# Predicted Effects of Antibody Mutations at the Helical Face of a Carrier Protein

## Target and starting design

The most distinctive residue of this site is a serine: in carrier proteins of this family, it holds the phosphopantetheine arm. The target was a phosphopantetheine-binding protein from Betaproteobacteria, and the binder was an antibody Fv. Every structure and binding effect reported here was computed; nothing was measured.

Target: MDSIGLIREFLEERLGVAPETVVAEAPLGELGVDSLMMLELIFEFEDRFGVKLSKDLKSPRTVGEMVSLMDRLRSQQP

Starting design, VH and VL: VH: EVQLVESGGGLVKPGGSLKLSCAASGFTFSDYGMSWVRQTPEKRLEWVAMILLTDDDKYYPDSVKGRFTISRDNAKNTLYLQMSSLRSEDTAMYYCARIGKYSALDYWGQGTLVTVSA VL: DIQMTQSPASQSASLGESVTITCLASQTIYKNLAWYQQKPGKSPQLLIYAADKLADGVPSRFSGSGSGTKFSFKISSLQAEDFVSYYCQQSATYRFTFGGGTKLEIK

This is the structural model for those sequences.
């Protein structure tokens, strides 16, 4: 499953966001992702992919920025 | 194992101040948001403060905003609650809790009692 | 704020019976609901998160269901240690709110 698919699944389950509105240019804040929800989205990716998202993480502002972050972290796995 | 141990409660007069502490162990403290929750003598649970990973992410209900300050020292694995301008309705058992999946509070300390009485 | 209305406030039951406790949210909280158990003189302990997911180490006789505004918590085959207090909590926003609690008493 690609990173945008995981984000769509998470946002639908937690916030009821229609998956078709989750496109790269969409601002995460307009989809309802506040600081608490951002932390929990990050934890979901950590659990699912066995990555560690420590202090180098910059908070993405859009879905596309989150996808890029997640894709980068996944490509660093052996 | 995850442990949270609160301290600093006691008897205080209205208008007074107290600082509560919560010592955390058994997990990477800096990776988790933390909360203070109080239980009144009527056994109602009330959220009173939340802090995420940074000092800019602090939240309070209107009932304590301006009077209570949550803070954390990640080097000491310690959460704090500075309380001021205390009122009789602030009398409660104060719990430190860790924010887990779906923002459920997955671990709680044993609590520290705060009594505000003349 | 999101109000959580928990019912009943108290309930009597016998060992081996089943009970159901309800929480109603004043607006949709999707599945962002937790259930806690609190024994006398102890802090609350998490039983259920995400409305229906069992926390680690919690016996399978405990279960949760629901989404949106109506949620149920069920204890099947009541054991002596289950006759304590229970609370729901919504976490759909950072302004966490709790139900008023349910005290379960042995008949």
């Amino acid at each position: 499953m690609d990173s945008i698919g995981l984000i769509r699944e998470f946002l639908e389950e937690r916030l009821g966001v229609a998956p078709e509105t989750v496109v790269a240019e969409a601002p995460l804040g307009e989809l309802g992702v506040d600081s608490l929800m951002m932390l929990e989205l990050i934890f979901e990716f950590e659990d699912r992919f066995g990555v560690k998202l420590s202090k180098d993480l910059k908070s993405p502002r859009t879905v596309g920025e989150m996808v890029s972050l997640m894709d980068r972290l996944r490509s660093q796995q052996p | 194992e995850v442990q949270l141990v609160e301290s600093g409660g006691g008897l205080v007069k209205p208008g007074g101040s107290l600082k509560l502490s919560c010592a955390a162990s058994g997990f990477t403290f800096s990776d988790y948001g933390m909360s203070w929750v109080r239980q009144t003598p009527e056994k109602r649970l009330e959220w009173v403060a939340m802090i995420l990973l940074t000092d800019d992410d602090k939240y309070y209900p209107d009932s304590v905003k301006g009077r209570f300050t949550i803070s954390r020292d990640n080097a000491k694995n310690t959460l704090y609650l500075q309380m001021s301008s205390l009122r009789s309705e602030d009398t409660a058992m104060y719990y430190c809790a860790r924010i887990g999946k779906y923002s459920a509070l997955d671990y709680w300390g044993q609590g520290t009692l705060v009594t505000v009485s003349a | 704020d999101i109000q959580m209305t928990q019912s009943p406030a108290s309930q009597s039951a016998s060992l081996g019976e089943s009970v159901t406790i309800t929480c109603l949210a004043s607006q949709t909280i999707y599945k962002n609901l937790a259930w806690y158990q609190q024994k006398p003189g102890k802090s609350p302990q998490l039983l259920i998160y995400a409305a229906d997911k069992l926390a680690d180490g919690v016996p399978s006789r405990f279960s949760g269901s629901g989404s949106g505004t109506k949620f149920s918590f069920k204890i099947s085959s009541l054991q002596a240690e289950d006759f304590v207090s229970y609370y729901c909590q919504q976490s759909a926003t950072y302004r966490f709110t709790f139900g008023g609690g349910t005290k379960l008493e042995i008949k």

Binder residues carry the prefix H: or L: and are numbered sequentially along each chain; residues without a prefix belong to the target. The serine is S35. Around it, the site combined a greasy strip (F10, L15, L36, L39, F43) with acids (E13, E40, E44, D47), one arginine (R14) and two loop lysines (K52, K55). In the starting model, the heavy chain covered S35, L36, L39 and F43 and reached the acids through CDR-H3, while the light chain held R14, L15 and G16.

## L:Y94S

L:Y94, in CDR-L3, made only light contact with D34 and L36. Summary for L:Y94S and predicted binding to the target: no change in direction. S94 still grazed L36, and the backbone hydrogen bond from H:Y102 to E40 was lost. The small effect probably reflects how little the tyrosine had contributed.

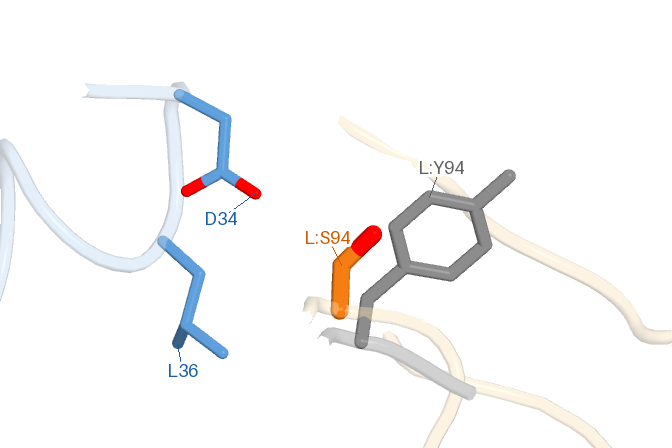
L:Y94S in close-up, with the old side chain in gray, the new one in orange and target residues D34 and L36 in blue. Only one of the repeated predictions is pictured each time, with dashes for its possible hydrogen bonds; the text goes by what most predictions agree on, which may be fewer bonds.

## H:G100Y + H:Y102D

Both mutations fell in CDR-H3. H:G100 grazed E40, while H:Y102 hydrogen-bonded to E13, lay against R14 and made a backbone hydrogen bond to E40. The predicted affinity class for the pair was compromised. Y100 still only grazed E40. D102 gained a salt bridge with R14 and kept its backbone bond, but lost the bond to E13. An acid placed among target acids is a plausible cause, although the two mutations were not separated.

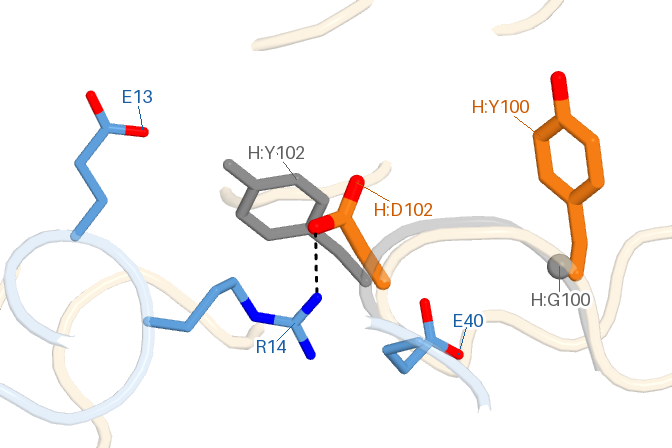
H:Y102D and H:G100Y in close-up, with target residues E13, R14 and E40.

## H:G100N

This variant changed the same CDR-H3 glycine alone, which had only grazed E40. For this binder, H:G100N was predicted to be binding-neutral. N100 had no steady target contact. H:Y102 lost its hydrogen bonds to E13 and E40, while H:L52 reached L39, H:Y59 bonded to S35 and the backbone of L:Y94 bonded to D34. These gains and losses may have offset one another.

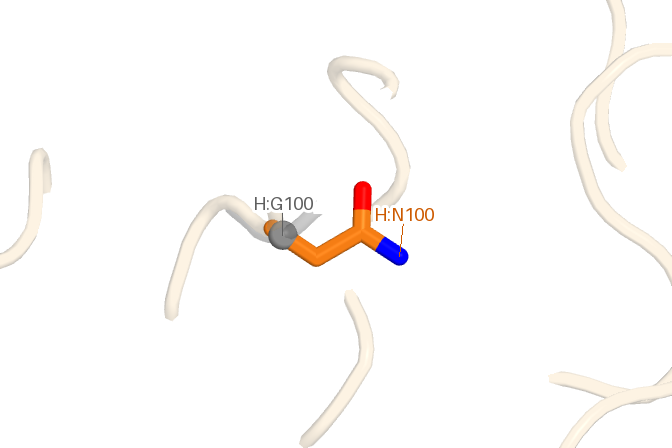
H:G100N in close-up; no target residue is close enough to be drawn.

## H:M50F + H:I99R + H:K101Y + L:N32W

Four contact positions changed together. H:M50 sat against L36, H:I99 grazed L36 and E40, and H:K101 formed a salt bridge with D47. L:N32 touched R14 and hydrogen-bonded to both its side chain and its backbone. The variant should, by prediction, bind the target far less tightly than the current lead. The model settled on no reliable placement, so there were no new contacts to interpret. Losing the lysine's charge opposite D47 may have contributed.

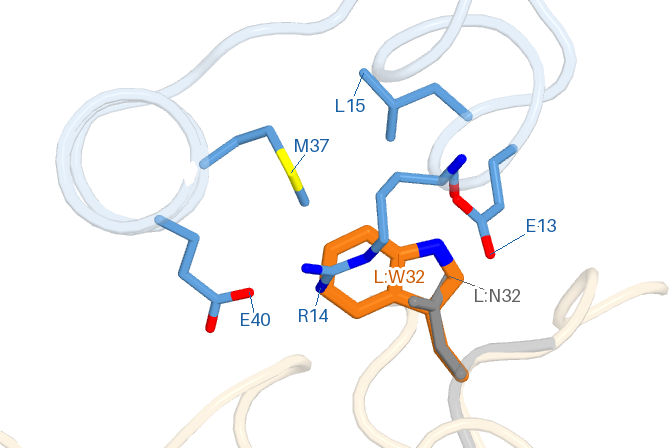
L:N32W in close-up, the variant laid onto the earlier design's pose, with target residues E13, R14, L15, M37 and E40.

## H:Y32W

H:Y32, in CDR-H1, rested against F43. The H:Y32W variant was predicted to bind the target about as well as the current lead. W32 touched F43 more lightly than the tyrosine had. One aromatic ring replaced another, which may be why little changed.

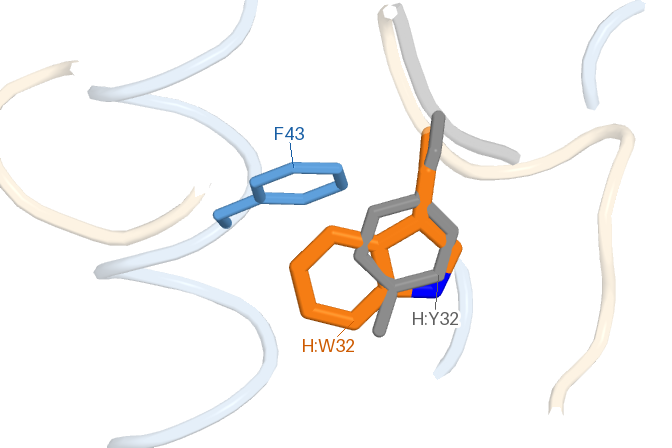
H:Y32W in close-up, with target residue F43.

## H:D31E + H:L53M + H:I99S + L:N32F

H:D31 grazed F43, H:L53 lay against L39, and H:I99 lightly touched L36 and E40. L:N32 again supplied the hydrogen bonds to R14. Summary for the four mutations and predicted binding to the target: steeply downward. No dependable pose emerged, so the contacts could not show which change mattered. Phenylalanine cannot replace the side-chain hydrogen bonds of N32, a likely part of the loss.

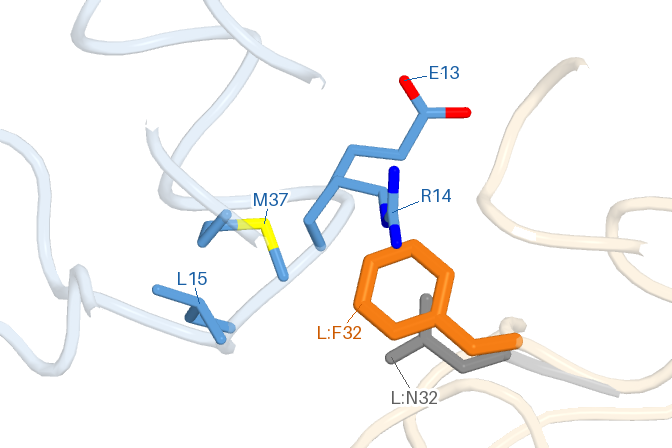
L:N32F in close-up, the variant laid onto the earlier design's pose, with target residues E13, R14, L15 and M37.

## H:L53F + H:G100T + H:Y102D + H:S103I

H:L53 touched L39, and H:G100 grazed E40. H:Y102 bridged E13, R14 and E40, while H:S103 hydrogen-bonded to E40 through both side chain and backbone. The predicted affinity class was severely compromised. The binder's placement was again too uncertain to read contacts from. Isoleucine cannot make the side-chain hydrogen bond of S103, which may have added to the loss, but no single mutation can be blamed.

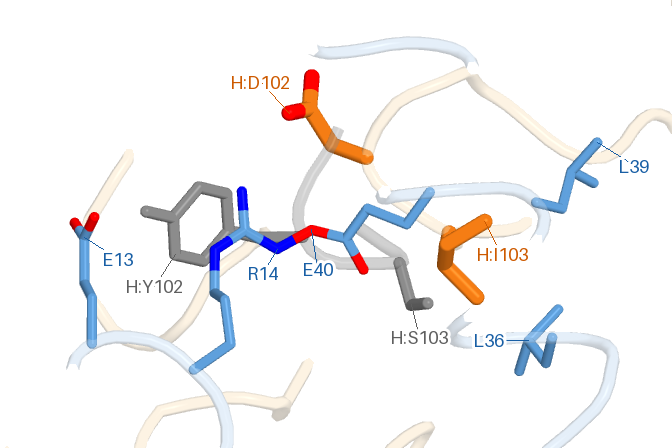
H:S103I and H:Y102D in close-up, with target residues E13, R14, L36, L39 and E40.

## H:Y32F + H:D57N + H:S103T + L:Y30H

H:Y32 rested on F43, H:D57 grazed S35, and H:S103 made its two hydrogen bonds to E40. L:Y30, in CDR-L1, touched L15 and G16 and hydrogen-bonded to the backbone of L15. For this binder, the combination was predicted to hinder binding. F32 lost steady contact, and N57 still grazed S35. T103 touched L36 and E40 without either hydrogen bond. H30 kept its bond to L15 and moved from G16 to R14. The lost hydrogen bonds to E40 are a likely contributor, though not an isolated one.

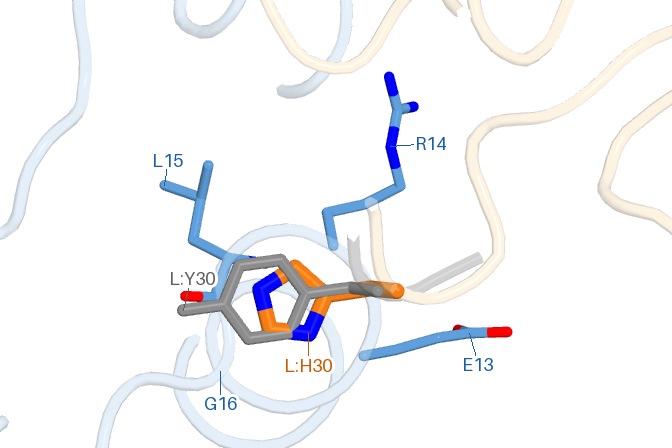
L:Y30H in close-up, with target residues E13, R14, L15 and G16.

## H:Y102R + L:F96W

H:Y102 held its contacts with E13, R14 and E40, while L:F96, in CDR-L3, sat against L36. The variant should, by prediction, bind the target more tightly than the current lead. R102 formed salt bridges with E13 and E44 and lay against F10; W96 had no steady contact. L:K31 gained contact and a backbone-to-backbone hydrogen bond with E13, whereas L:Y30 lost its bond to L15. The likely reason is a positive charge placed between two acids, but the pair was tested together. Both mutations were carried forward.

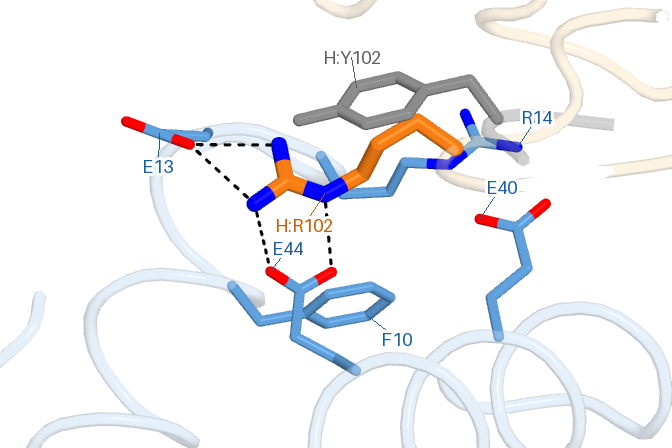
H:Y102R in close-up, with target residues F10, E13, R14, E40 and E44.

## H:L53Y

H:L53, in CDR-H2, lay against L39. The H:L53Y variant was predicted to bind the target better, and it became the current lead. Y53 also lay against L39. The only other recorded change was unfavorable: L:D52 now sat near E13, which has the same charge. The contacts therefore do not explain the gain.

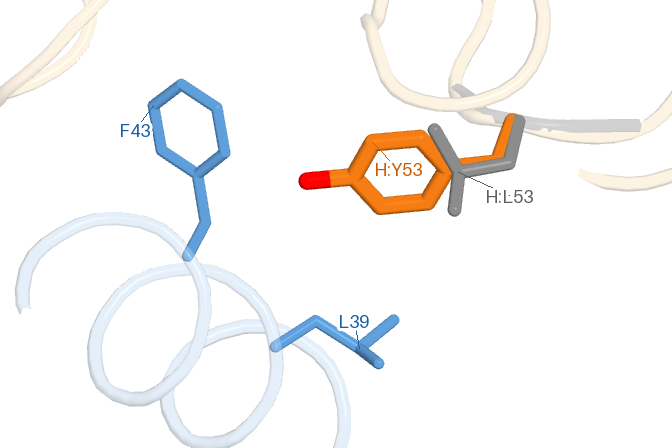
H:L53Y in close-up, the old binder laid onto the new pose, with target residues L39 and F43.

## H:R102Y + L:Y30R + L:Y94L + L:W96F

H:R102 touched F10 and E44 and formed salt bridges with E13 and E44. L:Y30 lay against L15 and G16, while L:Y94 and L:W96 had no steady contact. Summary for this set and predicted binding to the target: steeply downward. The model gave no trustworthy placement. Removing the positive charge of R102 probably contributed, but three light-chain mutations accompanied it.

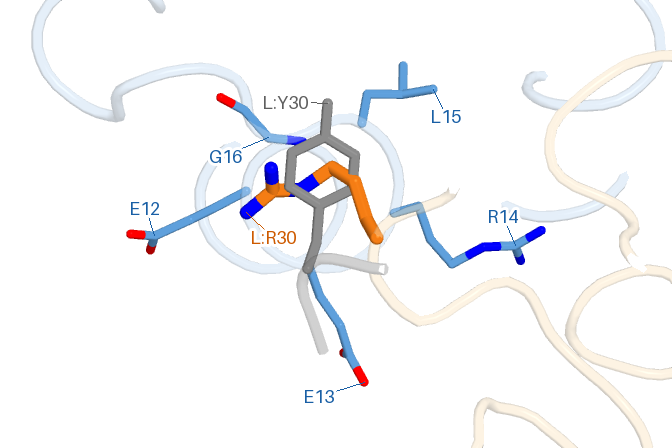
L:Y30R in close-up, with target residues E12, E13, R14, L15 and G16.

## H:Y53N + H:K101F + L:Y30Q + L:S91E

H:Y53 lay against L39. H:K101 touched F43 and D47 and formed a salt bridge with D47. L:Y30 touched L15 and G16, and L:S91 made a backbone hydrogen bond to R14. The predicted affinity class was compromised. N53 still touched L39, E91 kept the backbone bond, and F101 touched F43 and D47 without the salt bridge. Q30 kept only G16. H:D31 gained a salt bridge with K55, H:S30 bonded to K55 and H:L52 reached S35, but H:R102 lost F10 and L:K31 lost E13. Losing the charge pairing with D47 is one likely cause.

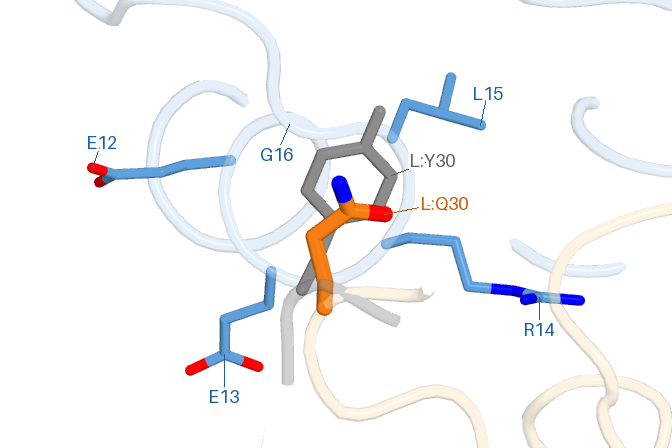
L:Y30Q in close-up, with target residues E12, E13, R14, L15 and G16.

## H:Y53L + L:Y30L + L:Y94S + L:R95P

H:Y53 lay against L39 and L:Y30 against L15 and G16, while L:Y94 and L:R95 had no steady contact. For this binder, the combination was predicted to help binding. L53 touched L39 and K55, and L30 touched L15; S94 and P95 stayed without steady contact. H:D31 reached K55, H:L52 reached S35, and H:S103 regained its backbone bond to E40. L:K31 and L:K53 lost their polar links to E13, but L:D52 no longer crowded that acid. Nonpolar L30 against L15 may have helped, though no mutation was isolated. All four were carried forward.

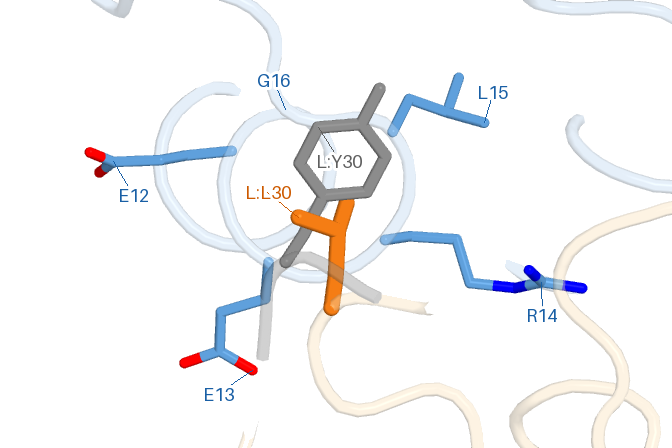
L:Y30L in close-up, with target residues E12, E13, R14, L15 and G16.

## H:L53M + L:K31F

H:L53 touched L39 and K55, and L:K31 grazed E13. The variant should, by prediction, bind the target far less tightly than the current lead. M53 kept L39 but lost K55, while F31 lay against E13. Replacing a positive charge beside an acid with an uncharged ring may have hurt, but these contacts only partly account for so large a drop.

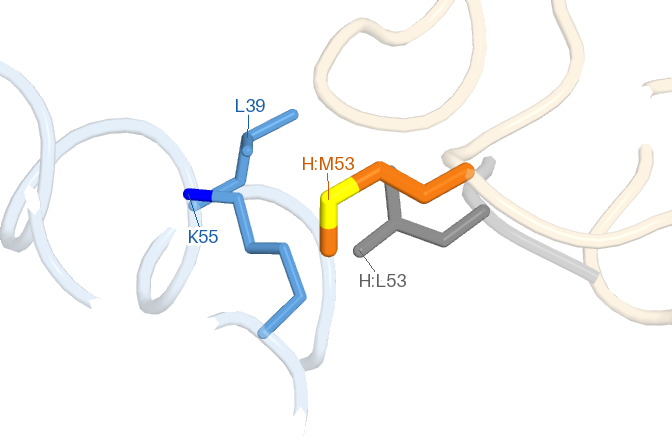
H:L53M in close-up, with target residues L39 and K55.

## H:R102W

This variant changed H:R102 alone, which touched F10 and paired with E13 and E44. It was predicted to bind the target far worse. W102 touched E13 and R14 without a salt bridge. H:D31 gained a salt bridge with K55 and L:W96 reached L36, but H:L53 lost K55 and H:K101 lost its close contact with D47. Loss of the arginine's charge between the two acids is the likely reason.

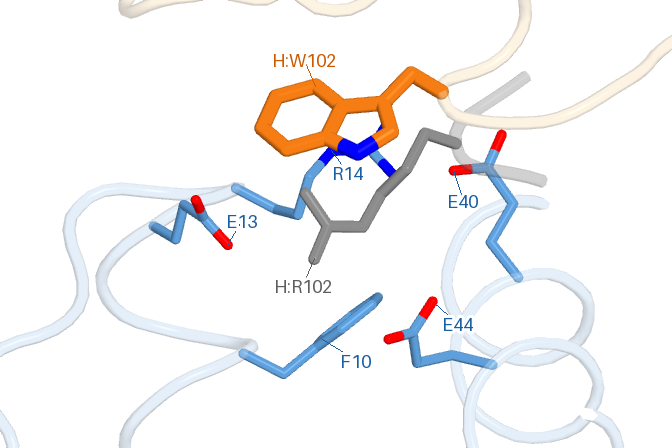
H:R102W in close-up, with target residues F10, E13, R14, E40 and E44.

## H:M50V + H:K101Y

H:M50 sat against L36, and H:K101 touched D47 and formed a salt bridge with it. Summary for the pair and predicted binding to the target: steeply downward. No reliable pose was available for comparison. Tyrosine lacks the lysine's positive charge, a probable factor, but the contribution of M50V remains unknown.

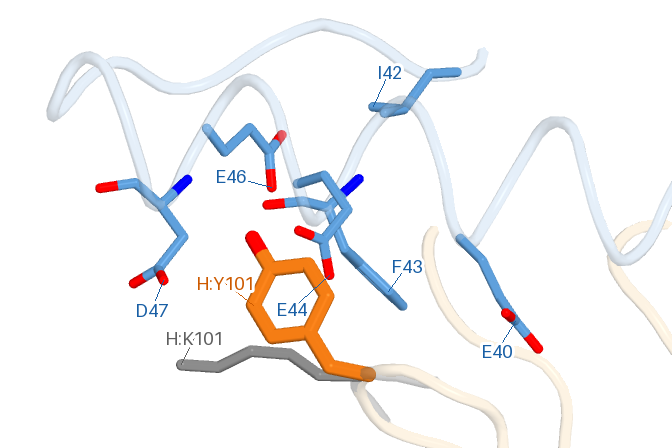
H:K101Y in close-up, the variant laid onto the earlier design's pose, with target residues E40, I42, F43, E44, E46 and D47.

## H:R102L

Again H:R102 changed alone, with its contact to F10 and salt bridges to E13 and E44 at stake. The predicted affinity class for H:R102L was compromised. L102 kept F10 but lost both salt bridges, and H:D57 gained a hydrogen bond to S35. Nonpolar contact apparently did not make up for the missing charge.

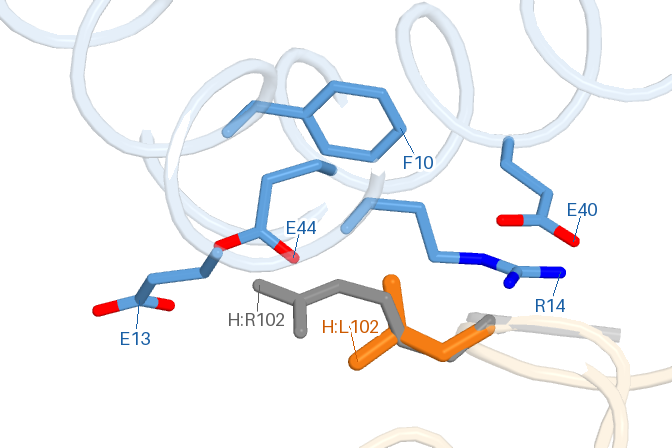
H:R102L in close-up, with target residues F10, E13, R14, E40 and E44.

## The final design

The best design was the one reached with H:Y53L + L:Y30L + L:Y94S + L:R95P. Relative to the start, it carried H:Y102R, L:Y30L, L:Y94S, L:R95P and L:F96W; H:53 was leucine again. Its predicted binding was far better than that of the starting design.

Final design, VH and VL: VH: EVQLVESGGGLVKPGGSLKLSCAASGFTFSDYGMSWVRQTPEKRLEWVAMILLTDDDKYYPDSVKGRFTISRDNAKNTLYLQMSSLRSEDTAMYYCARIGKRSALDYWGQGTLVTVSA VL: DIQMTQSPASQSASLGESVTITCLASQTILKNLAWYQQKPGKSPQLLIYAADKLADGVPSRFSGSGSGTKFSFKISSLQAEDFVSYYCQQSATSPWTFGGGTKLEIK

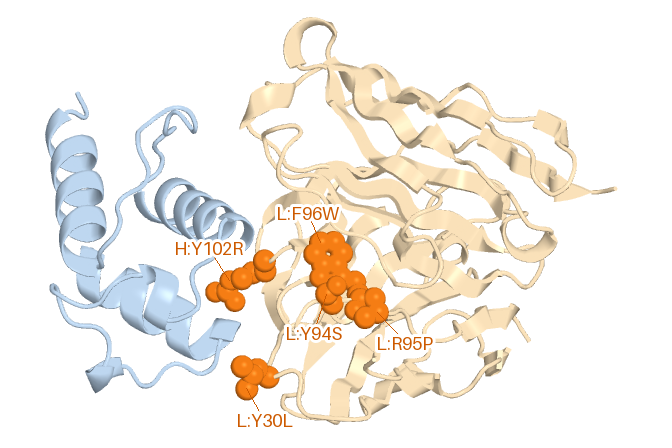
The whole final complex, with the target in pale blue, the binder in pale orange and the side chains that differ from the start as orange spheres.

## What this target wants from a binder

The clearest prediction concerned H:102, which favored arginine between E13 and E44. Tryptophan and leucine each lost ground when tested alone, so size or greasiness did not substitute for charge. Aspartate appeared only in losing combinations.

The predictions also favored keeping lysine at H:101, opposite D47: every variant with an aromatic residue there fared worse, always alongside other mutations. With the same caution, L:N32 is best kept for its hydrogen bonds to R14, and H:S103 for those to E40.

The greasy strip called for nonpolar side chains. H:M50 met L36, and both replacements tried there came in losing combinations. At L:30, leucine against L15 appeared in a winning set, while histidine, arginine and glutamine appeared in losing ones. H:53 remained unsettled: tyrosine helped alone, yet leucine returned in a better combination. H:Y32 tolerated tryptophan, and L:Y94 tolerated serine.

A binder for this site should therefore place positive charge against the acids, nonpolar side chains against L15, L36 and L39, and hydrogen-bonding groups at R14 and E40. The predictions advise against giving up the charge at H:102, and more tentatively against replacing H:K101 or L:N32 with bulky aromatics.